# Tuning a nanobody against a tetracycline repressor-like domain

The target is a tetracycline repressor-like C-terminal domain-containing protein from Streptomyces tubercidicus. The site combines a helical face, where hydrophobic and charged side chains mix, with an adjoining loop.

Target sequence: MAVALHRYAEGIITVSRRWPVDLRQVQDEAASGRLRRLIEQLDAFMTRAVREGAVRPGLPDGWARSLLVHLTHIASHEMPELTPAQGADMVAQSLFTGVAPT

Starting nanobody (VHH) sequence: QVQLQESGGGLVQAGGSLRLSCAASEHSSSILEVGWFRQAPGKEREFVAAIKWSGGTTYYADSVKGRFTISRDNAKRTQYLQMSSLKPEDTAVYYCAALIRLSYGGYVYPHVYWGQGTQVTVSS

The two are predicted to dock like this:
């Protein structure tokens, strides 16, 4: 479970960091298609995780999915010092373990 | 989906002027930037000019600075490229482009839509 999440998150972080901020920087027209497919895979993963009880009950509808989206945003845009793989590690750890010590 | 429709291309003598137009087919609330690229036969598509939808900041390729002017009419969802002092090397297919903010699966990301292209031919 965590390996698949890590792969999809790493892919999203990689593409999101390289996305053009203006038209002068456009060079990879297929990038949005790749990003959309990764988002679809991540959404399917979260749907399965909720259905199979990997997400604790009692959370507001869509909470876990929204948390994952925002964690991925932090890794993509707020923590530039992390590599995409390191960012995906932080996303997976934060989602499954939180930030409290053991 | 955004569909872009160019108009205004054609044949013009060197030193002449031409105005290209590009209209977007759907609502413009997600548009970040609009602009033009061009492609001559056997060459890669190259950036020509762009304008930010909000704030109106403009950008030009060095090869067209001082000769081309980009503008927009947000109410008509239309952008314009005024081309002056045209040269034979400006001959190309000109493509309208729009950088759009898309939303899918809770993610927000940019995407570029392209027009079909309009031919500009500058004769000596």

All structures and changes in binding described here are computed, not measured. Residues are numbered sequentially along each chain, without an antibody numbering scheme.

At the start, the binder's CDR3 lies across the helical face, while framework and CDR residues gather around L23 in the target's loop.

## CDR3 and the helical face

The first design combines K52L, L102E and H111W, and the predicted effect on binding is favorable. In CDR3, H111 touches and hydrogen-bonds to target S32. Tryptophan gives up that bond but spreads its larger ring over target W19, S32, L35, R36 and I39. Nearby, binder Y109 gains a hydrogen bond to target S16.

In CDR2, K52L removes a faint contact with target V21 and D22, while CDR3 position 102 has no lasting contact before or after. The extra surface buried by W111 is a plausible explanation, though no design isolates it. All three mutations are carried forward.

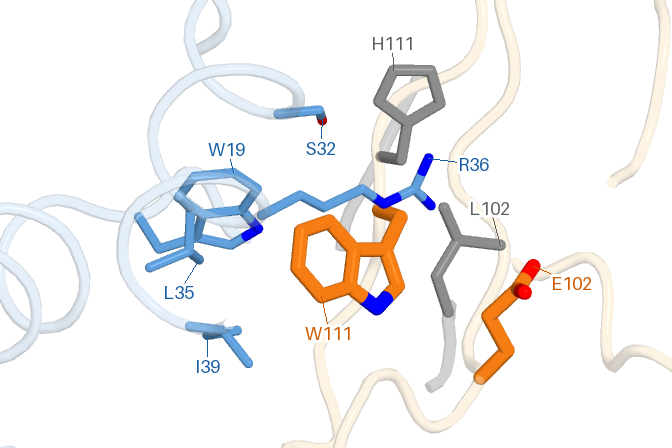
H111W and L102E, with old side chains in gray, new ones in orange, and target W19, S32, L35, R36 and I39 in blue. Here and below, any dashes link polar atoms that lie close in one sampled model; the description keeps to bonds found in a majority of the models.

Introducing Y104F, Y109D and P110Y into the best design so far sharply lowers its predicted affinity. Beforehand, all three CDR3 residues make hydrogen bonds: Y104 to target E40, Y109 to target S16, and the P110 backbone to target W19. The variant cannot be placed reliably and is dropped. Lost hydroxyls, a charge beside target L35 or a loop freed from proline could each contribute.

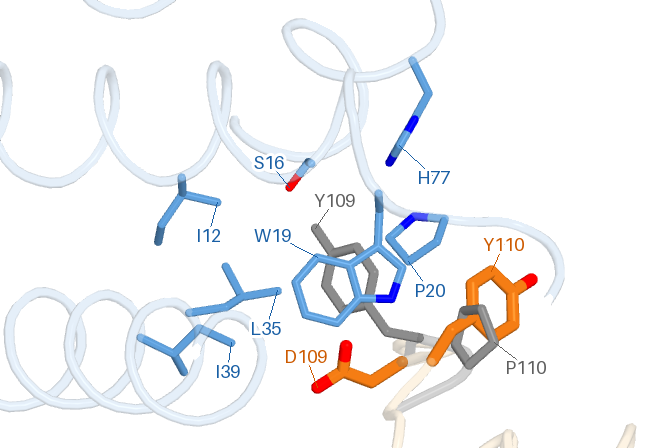
Y109D and P110Y overlaid on the earlier pose, with target S16, W19, P20 and L35.

## The target's loop and hydrophobic patch

All told, the L99R variant is predicted to bind much more weakly than the best design so far. L99, near the start of CDR3, rests against target D22 and L23. Arginine might seem a good partner for D22, but no dependable pose emerges. Its long, charged side chain probably fits poorly in the nonpolar cluster around target L23, and leucine stays.

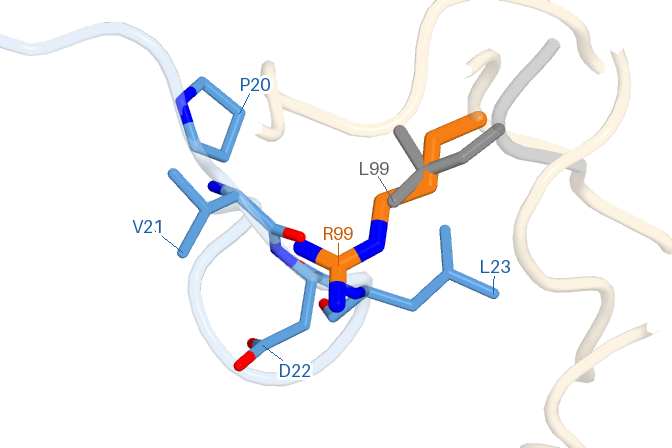
L99R overlaid on the earlier pose, with target P20, V21, D22 and L23.

Once G105M, Y107L and W111Q are made in CDR3, the modelled interaction is undermined. In the best design so far, G105 grazes target I39 and V69, Y107 covers the hydrophobic patch of target I12, I39, V69 and T72, and W111 lies over target L35 and its neighbors.

The variant sits differently: L107 meets target A4, L5, Y8 and F45, the M105 backbone bonds to target R48, and Q111 has no stable partner. Removing both aromatic rings may loosen the original fit. The set is discarded.

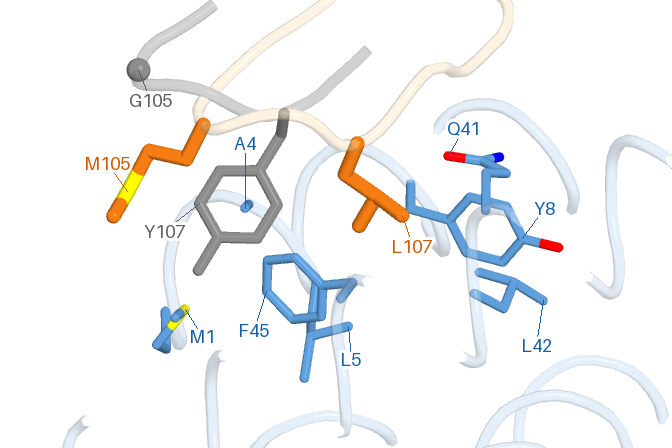
Y107L and G105M, with the old binder overlaid on the new pose beside target A4, L5, Y8 and F45.

Together, Y59R, A97L and Y107W are computed to be unfavorable for binding. In CDR2, Y59 leans on target R24; arginine adds a salt bridge to target D22 but brings its positive charge close to that of R24. In CDR3, L97 turns a slight touch on target L23 into contact with L23 and V26, and W107 keeps the tyrosine's partners while adding target L42.

However, the binder's framework loses some contact with target E29, including a hydrogen bond from W114. Repulsion or crowding may outweigh the gains, and none of these mutations is kept.

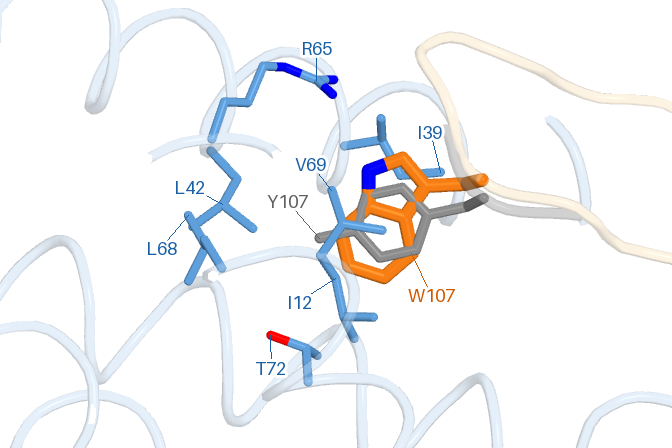
Y107W with target I12, I39, L42, V69 and T72.

## The bases of the binder's loops

Introducing Y113E lowers the binder's expected affinity. Y113, at the end of CDR3, hydrogen-bonds to target R36. Glutamate could in principle pair with that arginine, yet it finds no lasting contact and the binder adopts another pose. Perhaps the shorter side chain cannot reach, since opposite charges need suitable geometry to form a salt bridge. Tyrosine is retained.

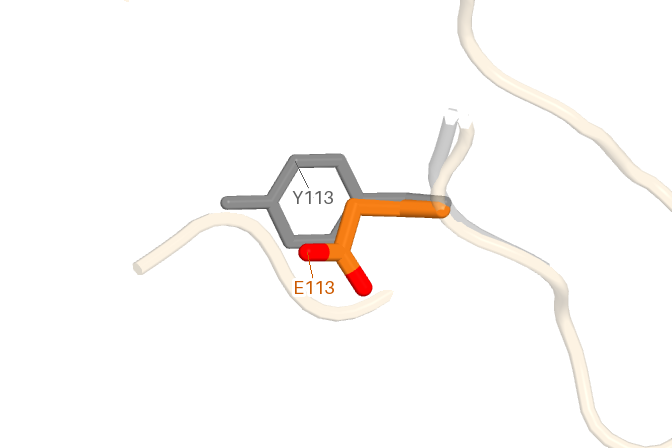
Y113E, with the old binder overlaid on the new pose and no target residue near enough to draw.

The G35P variant is predicted to bind far more weakly. G35, at the end of CDR1, only brushes target L23, so its contacts do not explain why the variant lacks a reliable pose. Proline restricts the backbone and removes an amide hydrogen, which may distort the strand supporting this face of the binder. Glycine stays.

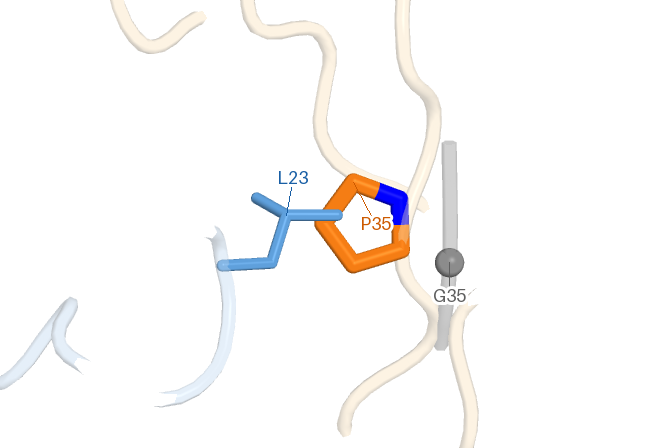
G35P overlaid on the earlier pose, with target L23.

## The CDR3 tyrosines

Once Y104Q is made, the predicted interaction is severely weakened. Y104 lies along target R36, I39 and E40 and hydrogen-bonds to E40, whereas glutamine holds none of these contacts. The pose shifts, and binder Y109 loses its bond to target S16. A flexible amide apparently cannot replace a broad, rigid ring, and the mutation is dropped.

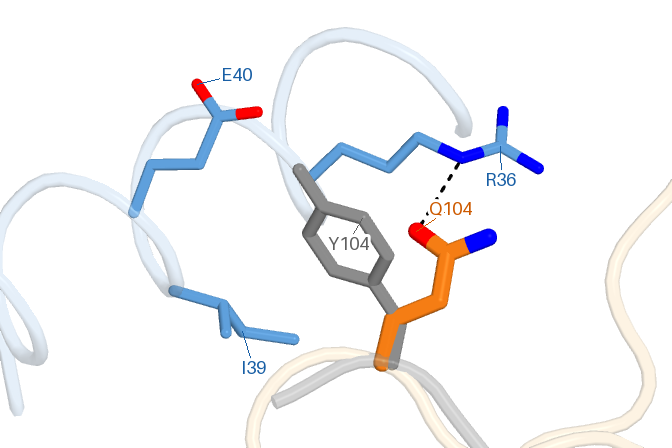
Y104Q with target R36, I39 and E40.

Y109F is computed to be strongly unfavorable. Y109 nestles against target S16, W19 and L35 and hydrogen-bonds to S16. Phenylalanine lacks only the hydroxyl, yet the variant has no trustworthy pose. This clean comparison suggests that the hydroxyl matters, probably through that bond, and Y109 remains.

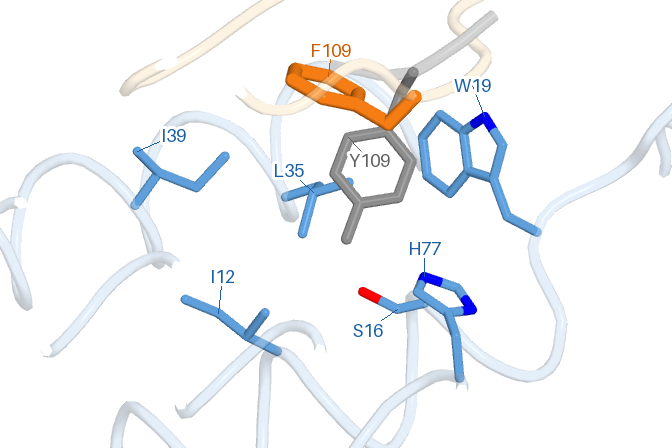
Y109F overlaid on the earlier pose, with target S16, W19 and L35.

Introducing Y107K greatly lowers the predicted affinity. The tyrosine covers target I12, I39, V69 and T72, while the lysine variant cannot be placed with confidence. These target residues offer no negative charge to compensate for burying an ammonium group, which is the likely difficulty. The design is set aside.

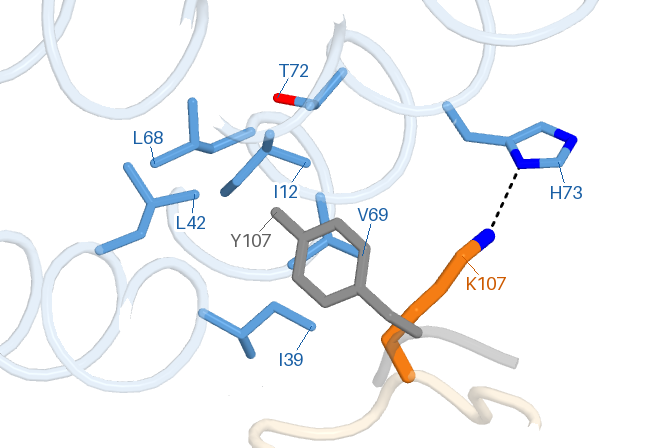
Y107K with target I12, I39, V69 and T72.

All told, the Y104E variant is expected to bind much more weakly. The tyrosine's contacts with target R36, I39 and E40 vanish, and in a different pose glutamate forms a salt bridge with target R7. Repulsion from E40 may contribute, but neutral glutamine also fares badly, so losing the tyrosine is the simpler explanation. Y104 is kept.

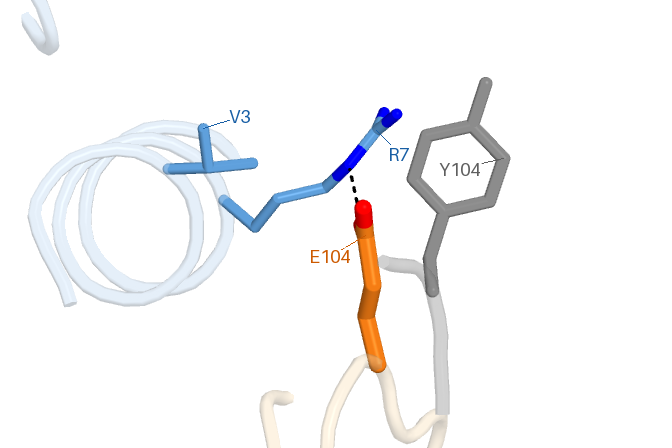
Y104E, with the old binder overlaid on the new pose beside target V3 and R7.

With V34I, Y104R and Y109W in place, the modelled interaction is badly undermined. V34 in CDR1 only skims target L23, whereas the tyrosines bond to target E40 and S16. No reliable pose shows what their replacements do. Tryptophan keeps position 109 aromatic but changes its shape and lacks the hydroxyl. The individual effects cannot be separated, and all three mutations are dropped.

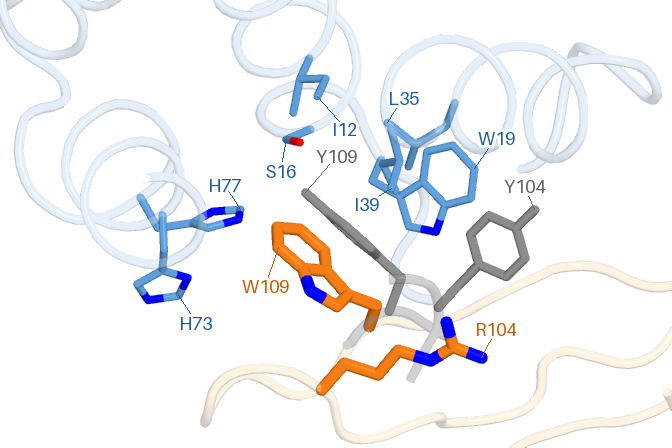
Y109W and Y104R overlaid on the earlier pose, with target S16, W19, L35 and I39.

The combination of E33R, Y104M and Y109Q is predicted to be highly unfavorable. E33 in CDR1 touches target D22 and L23 and hydrogen-bonds to the L23 backbone. Arginine could complement D22, but the variant yields no convincing pose. Losing both tyrosines may mask any effect of the charge reversal, and the best design so far stands.

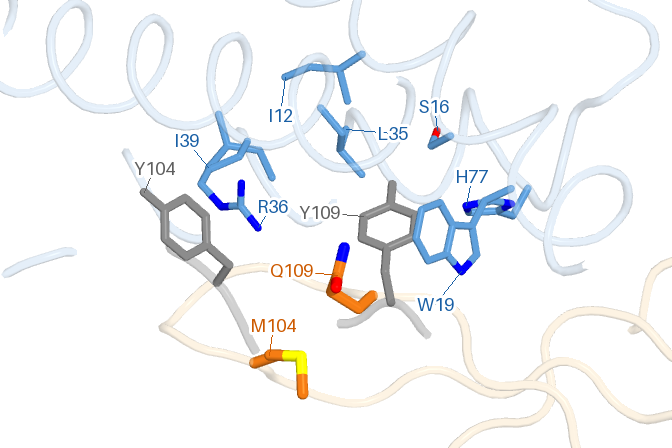
Y109Q and Y104M with target S16, W19, L35, R36 and I39.

Introducing L99N, Y104W and Y107E cuts the computed affinity steeply. The original residues contact target D22 and L23, the helix around target E40, and the hydrophobic patch, respectively. The variant's placement is uncertain. Polar groups at 99 and 107 probably suit their surroundings poorly, echoing L99R and Y107K, so tryptophan at 104 cannot be judged alone. None is carried forward.

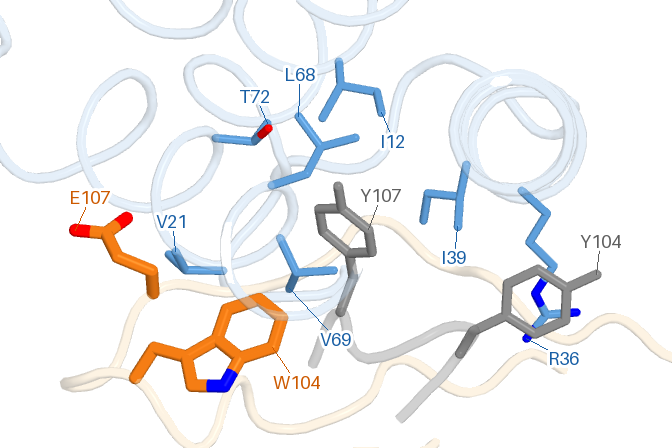
Y107E and Y104W overlaid on the earlier pose, with target R36, I39, V69 and T72.

## Nonaromatic positions in CDR3

The G105K variant is predicted to bind more strongly than the best design so far. Where glycine merely grazes target I39 and V69, lysine runs along I39 and E40 and forms a salt bridge with target D43. Binder Y107 loses contact with target I12, and W114 loses its bond to the target E29 backbone, but the trade appears worthwhile. Unlike lysine at 107, this one has an acidic partner within reach. G105K is kept.

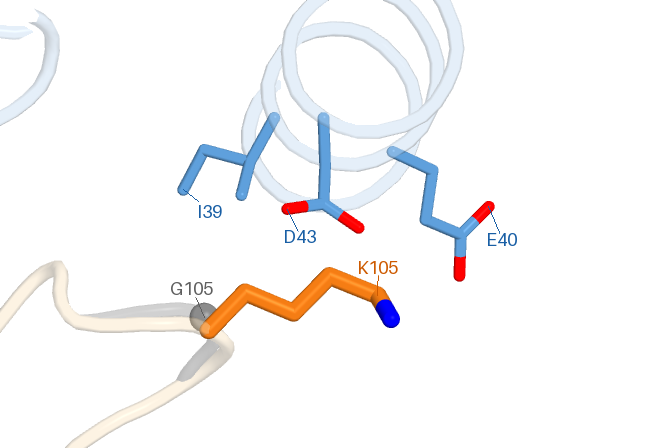
G105K with target I39, E40 and D43.

Once I100V is added, the modelled interaction is strengthened. Neither isoleucine nor the slightly smaller valine makes steady contact with the target, so direct contacts do not explain the gain. In the framework, F47 now touches target L23, W114 regains its bond to the target E29 backbone, and R45 loses its salt bridge to E29. A subtle resettling of CDR3 may be responsible. The mutation is kept.

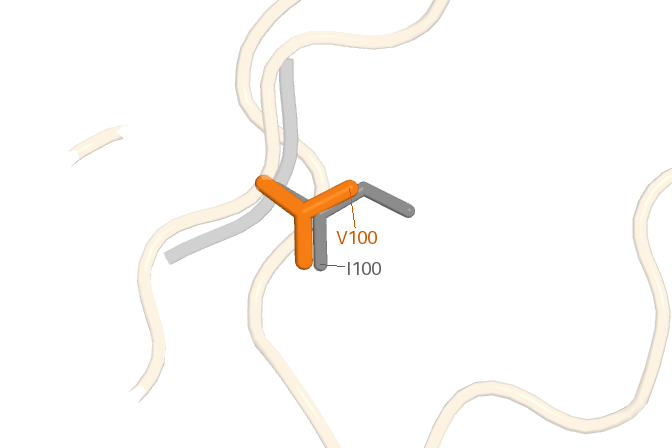
I100V, with no target residue near enough to draw.

## The whole interface

The best design overall carries K52L, I100V, L102E, G105K and H111W. It is predicted to bind far better than the start, with a confidently modelled interface.

Final sequence: QVQLQESGGGLVQAGGSLRLSCAASEHSSSILEVGWFRQAPGKEREFVAAILWSGGTTYYADSVKGRFTISRDNAKRTQYLQMSSLKPEDTAVYYCAALVRESYKGYVYPWVYWGQGTQVTVSS

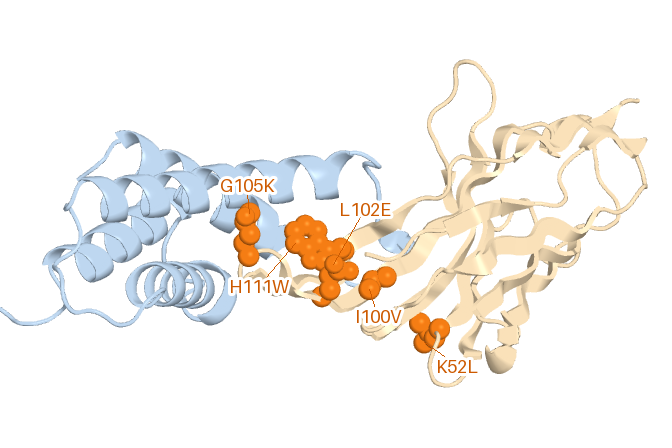
The final complex, with the target in pale blue, the binder in pale orange, and side chains that differ from the start as orange spheres.

On the helical face, the predictions favor an aromatic CDR3: tyrosine at 104 to bond with target E40, tyrosine at 107 over target I39, V69 and T72, and tyrosine at 109 with its hydroxyl available to target S16. They also favor lysine at 105 beside target D43, valine at 100 and, with less direct support, tryptophan at 111 across target L35 and R36.

Around target L23, the favored design keeps the binder's nonpolar F37, F47, A50, A97 and L99, and it retains Y113 beside target R36. The predictions argue against charged residues at 99 or 107, proline at 35, and replacing the interface tyrosines. Added charge fares best where it reaches an opposite charge and leaves those rings in place.